# Editing a nanobody against a Streptomyces FHA domain protein

The surface this nanobody covers is mostly loops, where prolines and alanines offer nonpolar patches between charged arginines. It belongs to an FHA domain-containing protein from an unclassified Streptomyces. All structures and outcomes here reflect a structure prediction model's view of the interface rather than laboratory measurements.

Target sequence: MSQRDGRDERDGGDERDGWDGWDDEWDEPFPDDEGPAEAPDEAAPAEEPPAAVPAAAPCWNCDHPVPGGVTPCPICTSPRVHLVLTLDAPRLRAVAGPGRPLRLGRDPAWAPATAPGLTGAPGVSRRHATLTVDHDGTAWVADGTGTGSLNGTWINGRRVEPTEPRRLRDHDELGLGRRVRGTIRLHGQG

Starting nanobody: QVQLQESGGGLVQPGGSLRLSCAASGSISGIYNMGWYRQVPGKERELVATIADFGGTLFADSARGRFTISRGNAKNTVYLQMNNLKPEDTAVYYCWSESEGSGNPPTWGQGTQVTVSS

A model of the two together, with the target as the first chain:
Amino acid sequence: MSQRDGRDERDGGDERDGWDGWDDEWDEPFPDDEGPAEAPDEAAPAEEPPAAVPAAAPCWNCDHPVPGGVTPCPICTSPRVHLVLTLDAPRLRAVAGPGRPLRLGRDPAWAPATAPGLTGAPGVSRRHATLTVDHDGTAWVADGTGTGSLNGTWINGRRVEPTEPRRLRDHDELGLGRRVRGTIRLHGQG
Amino acid sequence: QVQLQESGGGLVQPGGSLRLSCAASGSISGIYNMGWYRQVPGKERELVATIADFGGTLFADSARGRFTISRGNAKNTVYLQMNNLKPEDTAVYYCWSESEGSGNPPTWGQGTQVTVSS
């Protein structure tokens, strides 16, 4: 179901006839292999653990003890279910959680949390992509909105369609345009 | 639905200090990121500091070591302590916040002027 992604943008800055990075000399495609993800309907349910409330555990962010099943943390408000994005170059670590989307782009007005870390990033649009996490732990990436980002958003080497959000899985590789890469980690689905 | 009110700007000599405050009101229970940008006329806004519910604080290189950012007890106020101010810190300082909700844009305050001059 489900929307896979919408998108929004175009980068600002240095446009010349349509490609933000048209002087981008590196043009090698990602390896294209992720064959169609089978939809991951849920992996075959392995032995379901009992559907009990999770045990109490320290908050992953502040270490305050949190009763099982409680989210977000009553002290630091960090969500149990969350997504961590780590980009390699430029180096950036950012977190998304249910109701707390992560906007990726160079436009501070649209993405104030990540724009500073993406300043100068080659081929990244001003409003490039949005990562979201549903309360059940399903995560998605949306490429821009409407017409998408100029250089595309890529998961495991495959381009995210501008109008269809793509489901993310733990350890997916994210590409913002042709040159910026990172890794997705999903936590708290337990 | 969140409103932000900055205060604490003013005129200060080089080497001096200022403390900026930003108070949030309205639907504040969902705020999860707050921070400060600054803008010199004719230029785009640039980061000064961010404080997040998770992920801690982030500073621009020009601010690191001289500025600190903190939240108040109720987490609806953010403070920027600016020490050892330099003329190049002269700018309008804007508070911003992000709140829970798909599609919600960041909220920005009206700005407070900081002027560092002899």

Numbering runs sequentially along each chain, with no antibody scheme. Every edit is in the binder, and each step modifies the running best, initially the starting nanobody.

## Step 1

Does W96L give this binder better predicted affinity than the running best has?

Prediction: No, far poorer affinity. The binder's Trp96, in CDR3, rests against target Pro112 and Ala113, and with leucine the model cannot place the binder reliably. A broad aromatic face suits a proline ring, and the smaller leucine probably covers too little of it.

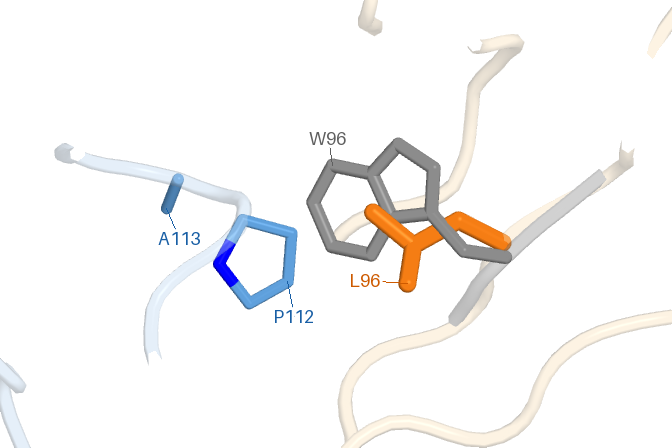
W96L beside target Pro112 and Ala113, with the old side chain gray, the new one orange and target residues blue. Only one of the repeated predictions is pictured each time, with dashes for its possible hydrogen bonds; the text counts only contacts that most of the models share.

## Step 2

Does the D53T + F54Y + E100S + P105S variant gain or lose predicted affinity?

Prediction: It loses a great deal, and no dependable pose emerges. The binder's Asp53 (CDR2) and Glu100 (CDR3) both form salt bridges with target Arg100, which neutral threonine and serine cannot replace. That loss is a plausible cause, though the edits at binder Phe54, packed around target Trp60, and the peripheral binder Pro105 may contribute.

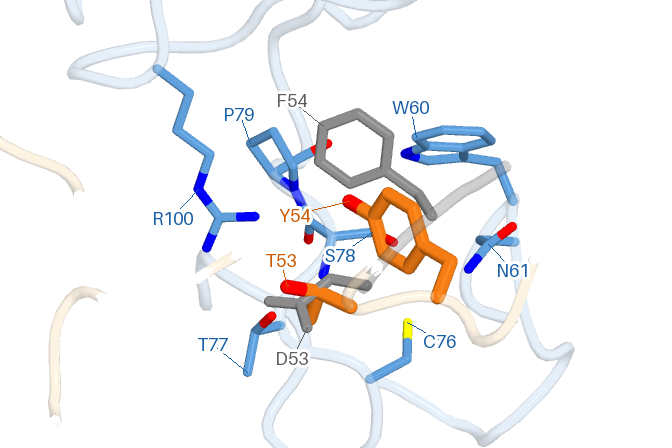
F54Y and D53T near target Trp60, Thr77 and Arg100.

## Step 3

Could you check whether T57I gives the target a stronger predicted partner?

Prediction: Yes, a stronger partner, and T57I is carried forward. Neither side chain at this CDR2 position touches the target consistently. Binder Tyr32 even loses its hydrogen bond to the backbone of target Pro101, and binder Phe54 its packing on target Asn61, so contacts do not explain the gain.

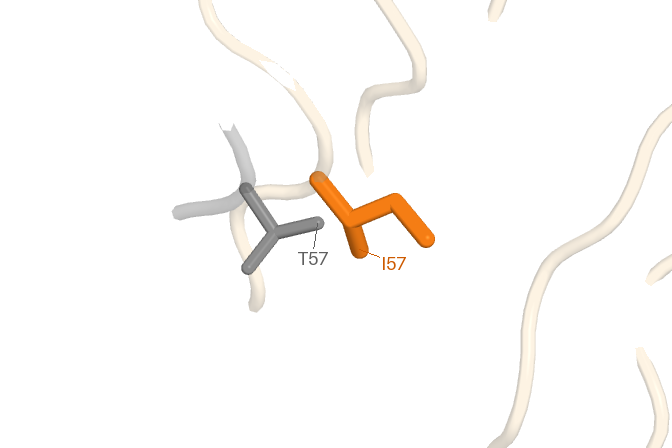
T57I, with no target residue near enough to draw.

## Step 4

Does Y32E + N33S + G101D + P106S reduce predicted affinity?

Prediction: Yes, sharply, leaving the binding mode uncertain. In the running best, CDR1's Tyr32 lies against target Arg100, while Asn33 grazes target Ala113. In CDR3, Gly101 hydrogen-bonds backbone to backbone with target Gly99, and Pro106 meets target Pro112. Polar replacements could disturb both the packing and the loop's shape.

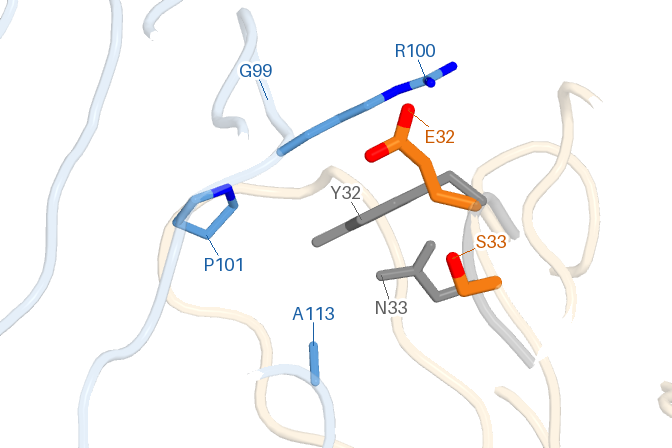
Y32E and N33S near target Arg100, Pro101 and Ala113.

## Step 5

Is it true that S102R would leave predicted binding unaffected?

Prediction: Yes, essentially unaffected, so the running best stands. The binder's Ser102, in CDR3, has no lasting target contact. Arginine reaches just far enough to brush target Asp134, apparently too loosely for the opposite charges to help.

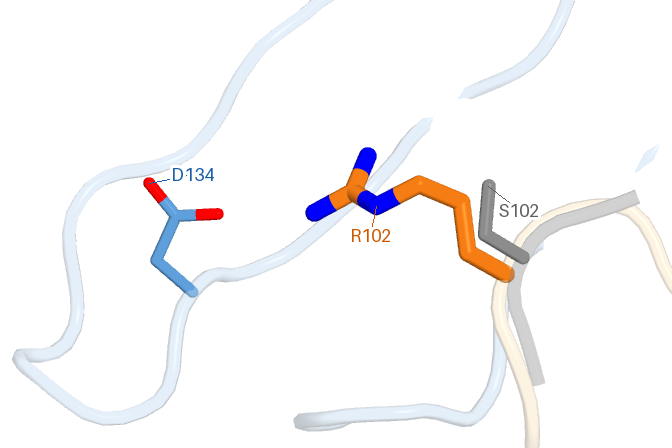
S102R near target Asp134.

## Step 6

Does G55S + S99P + G101R give better predicted affinity than the running best has?

Prediction: No, much poorer affinity, with no settled pose. Binder Gly55 (CDR2) and Ser99 (CDR3) only skim target Asn61 and Gly99, respectively. Replacing two glycines and adding a proline restricts the backbone, which might break binder Gly101's hydrogen bond to target Gly99. No single edit can be blamed.

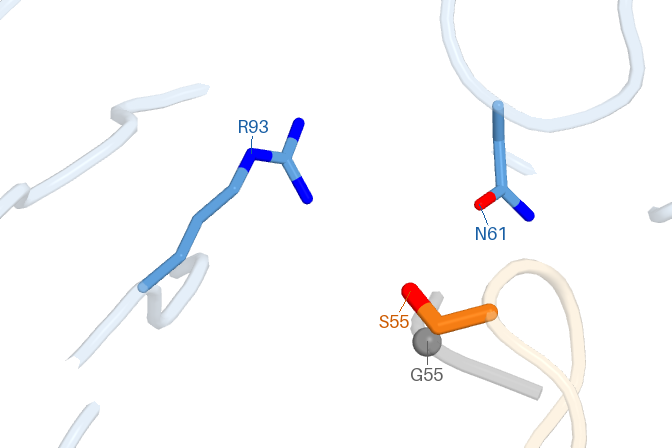
G55S near target Asn61 and Arg93.

## Step 7

Does the Y32S + N33H + F54L + E100L variant gain or lose predicted affinity?

Prediction: It loses heavily, and its placement is unreliable. Binder Tyr32, Phe54 and Glu100 all pack against target Arg100. The variant removes both aromatic rings and the acid, plausibly stripping that arginine of support, and also alters binder Asn33.

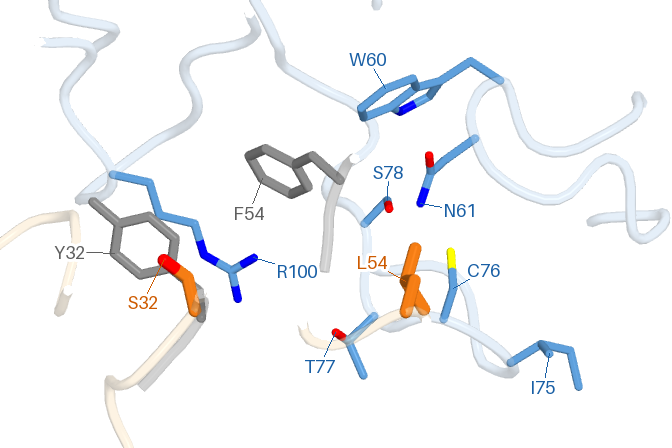
F54L and Y32S near target Trp60, Ser78 and Arg100.

## Step 8

Could you check whether N33L makes a stronger predicted partner for the target?

Prediction: No, a far weaker one, without a convincing pose. Binder Asn33 only grazes target Ala113, so its contacts do not account for the drop. Asparagine may help shape CDR1 or its neighboring loops in a way that nonpolar leucine cannot.

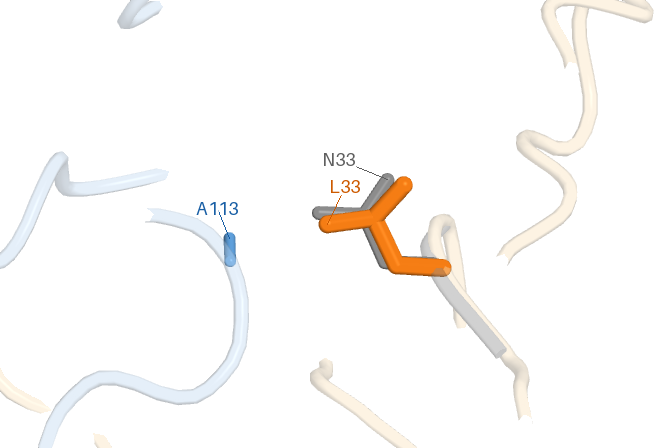
N33L beside target Ala113.

## Step 9

Does Y32D + N33D + F54E + G101N reduce predicted affinity?

Prediction: Yes, greatly, and the model finds no trustworthy arrangement. Extra acids might seem to suit target Arg100, but two replace binder rings that pack against it, and they could repel the binder's own Asp53 and Glu100. The sensitive binder Asn33 and backbone-bonding Gly101 also change, so the cause stays open.

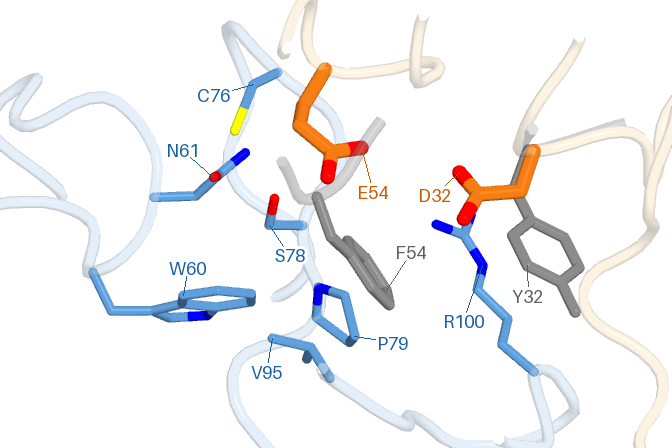
F54E and Y32D near target Trp60, Val95 and Arg100.

## Step 10

Is it true that N33T + D53Y + G55S + E100N would leave predicted binding unaffected?

Prediction: No, binding would drop steeply, with no clear pose. Binder Asp53 hydrogen-bonds to target Asn61 and Thr77, and bulky tyrosine may not fit there. As in step 2, both acids that pair with target Arg100 disappear, although the edits at binder positions 33 and 55 could also matter.

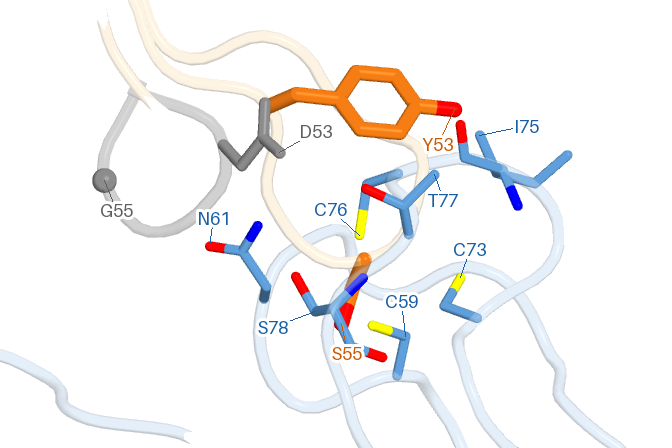
D53Y and G55S near target Asn61, Cys76 and Thr77.

## Step 11

Does Y32Q + F54A + S99R give better predicted affinity than the running best has?

Prediction: No, far poorer affinity, and the pose is unresolved. The binder gives up two rings that lie against target Arg100. It also gains a positive charge beside its own Glu100, which might compete with the salt bridge to that arginine. These effects cannot be separated here.

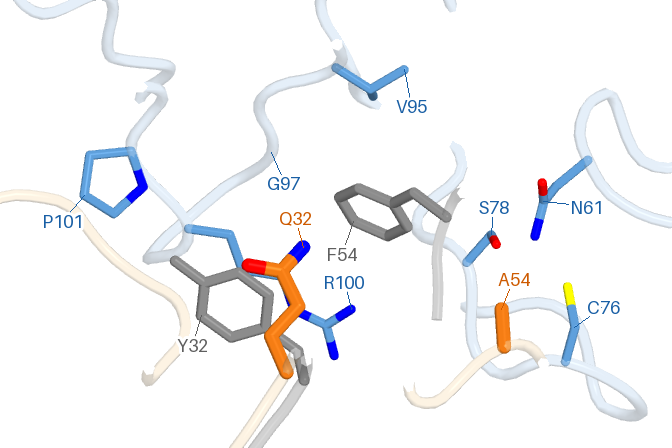
F54A and Y32Q near target Val95, Arg100 and Pro101.

## Step 12

Does the G30S + A52G + F54Y + S99A variant gain or lose predicted affinity?

Prediction: It gains affinity, and all four edits are carried forward. Binder Tyr54 keeps phenylalanine's packing on target Trp60, Ser78 and Pro79, trades Val95 and Arg100 for Thr77, and hydrogen-bonds through its backbone to Asn61. Binder Asp53 loses its hydrogen bond to target Thr77.

Binder positions 30 (CDR1) and 52 (CDR2) still make no regular contact, and Ala99 skims target Gly99 as serine does. Credit belongs to the set, especially since F54Y also appears in step 2.

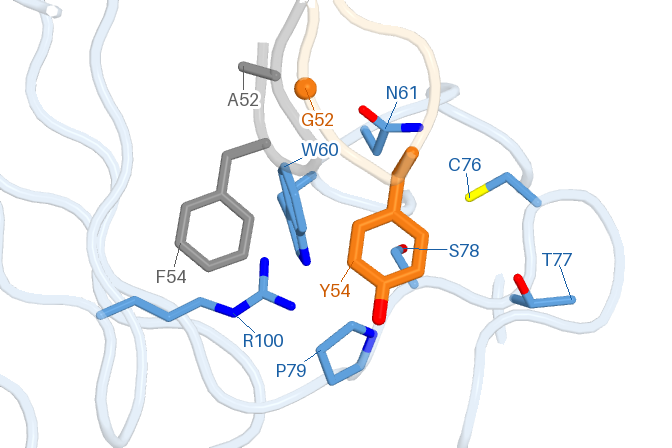
F54Y and A52G near target Trp60, Asn61 and Thr77.

## Step 13

Could you check whether Y32F + N104W + P106A gives the target a stronger predicted partner?

Prediction: No, a much weaker one that the model cannot position with confidence. Phenylalanine keeps a ring available for target Arg100 but lacks the hydroxyl. In CDR3, tryptophan adds bulk where Asn104 lightly meets target Arg103, and alanine removes the proline ring facing target Pro112. Any of these could be costly.

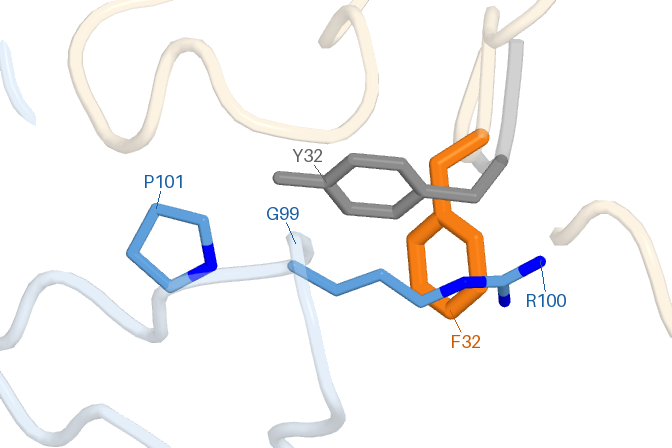
Y32F near target Gly99, Arg100 and Pro101.

## Step 14

Does Y54G reduce predicted affinity?

Prediction: No, it leaves it about as is, and the running best keeps tyrosine. Glycine surrenders the packing on target Trp60, Thr77, Ser78 and Pro79, merely brushing Asn61 and Cys62. Binder Asp53 gains a hydrogen bond to target Asn61, perhaps compensating, while binder Trp96 loses contact with target Ala113. Despite its extensive packing, the ring appears dispensable here.

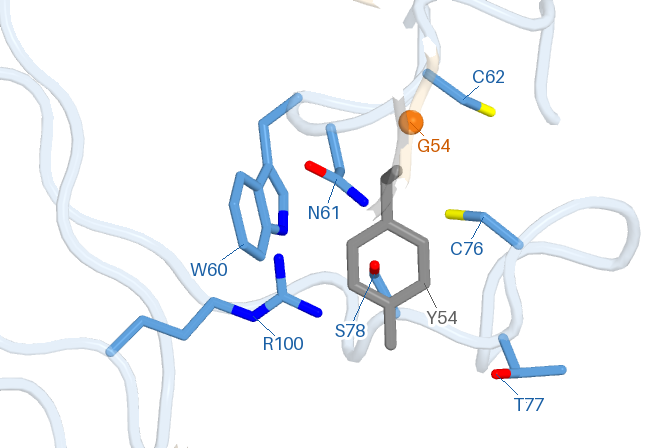
Y54G near target Trp60, Asn61 and Cys62.

## Step 15

Is it true that Y54I + E98Y + G101R would leave predicted binding unaffected?

Prediction: No, binding would fall a long way, with no reliable pose. Step 14 argues against blaming the lost ring alone, though branched isoleucine could fit poorly. In CDR3, Glu98 only brushes target Ala113, whereas arginine at 101 might disrupt the backbone bond to target Gly99 and repel target Arg100.

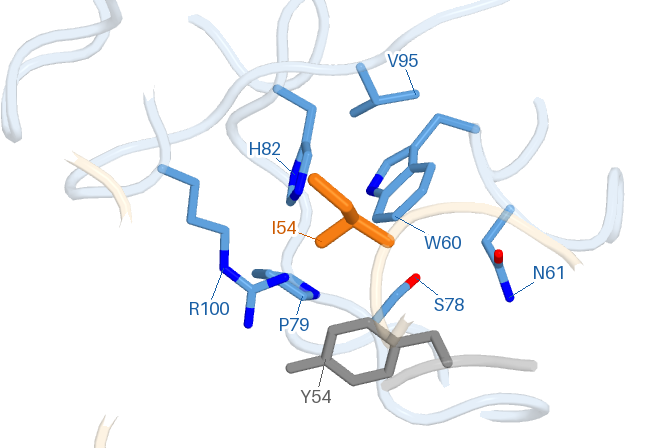
Y54I near target Trp60, Pro79 and Arg100.

## Step 16

Does I57T give better predicted affinity than the running best has?

Prediction: No, poorer affinity, so isoleucine stays. Again, neither residue holds a contact with the target. Agreement with step 3 suggests an indirect benefit from isoleucine, perhaps through nonpolar packing within the binder that steadies CDR2.

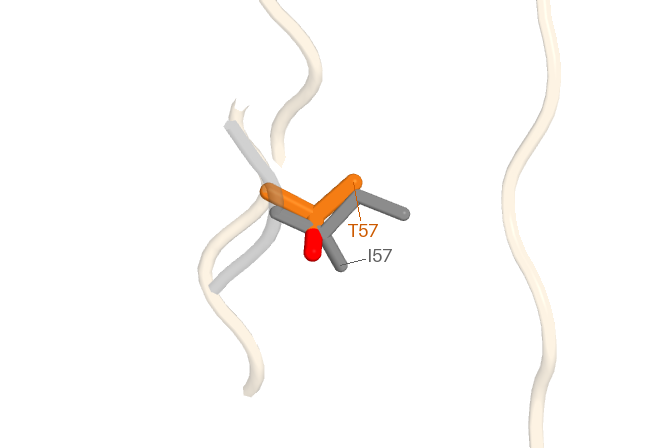
I57T, with no target residue in drawing range.

## Step 17

Does the Y54G + G56A + S102R variant gain or lose predicted affinity?

Prediction: It gains affinity, and all three edits are carried forward. Binder Gly54 again skims target Asn61 and Cys62, and binder Asp53 gains a hydrogen bond to Asn61. Neither Ala56 in CDR2 nor Arg102 in CDR3 engages the target steadily. Y54G and S102R are each roughly neutral alone, but G56A is never isolated, so the gain may come from it or from the combination.

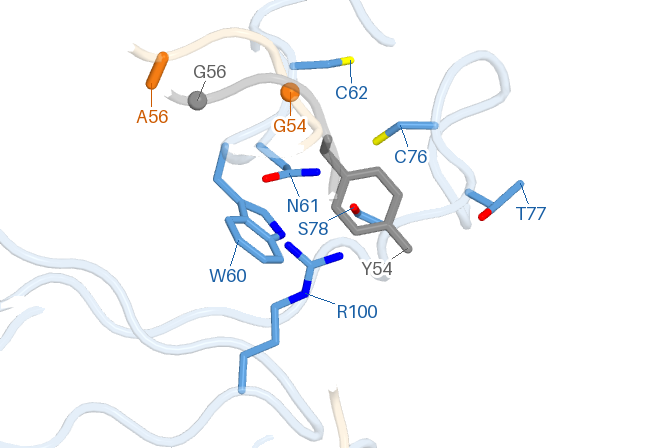
Y54G and G56A near target Trp60, Asn61 and Cys62.

## Step 18

Could you check whether N33D + N104A + P105Y + P106R makes a stronger predicted partner?

Prediction: No, a far weaker one, with its placement in doubt. Binder Asn104 and Pro105 only brush target Arg103, but Pro106 packs against target Pro112. Removing consecutive prolines may loosen CDR3, and the new arginine could repel target Arg103. Changing binder Asn33 is another possible cause.

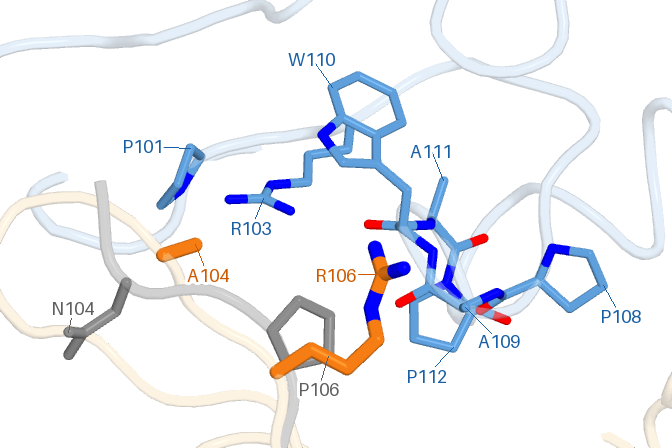
P106R and N104A near target Arg103, Trp110 and Pro112.

## What this target wants from a binder

The overall best design comes from step 17 and carries G30S + A52G + F54G + G56A + T57I + S99A + S102R relative to the start. It is predicted to bind far better than the starting nanobody, with a confidently modelled interface.

Final sequence: QVQLQESGGGLVQPGGSLRLSCAASGSISSIYNMGWYRQVPGKERELVATIGDGGAILFADSARGRFTISRGNAKNTVYLQMNNLKPEDTAVYYCWSEAEGRGNPPTWGQGTQVTVSS

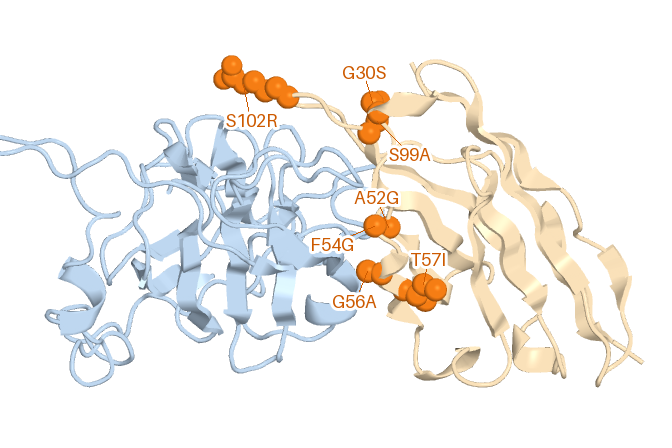
The whole final complex, with the target pale blue, the binder pale orange and side chains that differ from the start as orange spheres.

The predictions favor surrounding target Arg100 with acids at binder positions 53 and 100 and the ring of binder Tyr32. Binder Asp53 also hydrogen-bonds to target Asn61, and binder Gly101 pairs with the backbone of target Gly99. These binder positions change only in groups, so their individual importance is inferred.

Around target Pro112, the predictions favor rings: binder Trp96 and Pro106, with framework Tyr37 and Trp108. Only Trp96 is tested alone. Elsewhere in the framework, Leu47 covers target Pro116, and Glu44 forms a salt bridge with target Arg126, despite lying near the like-charged target Asp107.

The modelled gains leave these binder residues intact and mostly involve positions with little direct contact. Isoleucine is favored over threonine at binder position 57, while position 54 accepts tyrosine or glycine. The predictions argue against leucine at binder position 96 or 33, and against combinations that remove the acids or replace Tyr32, Asn33, Gly101 or Pro106.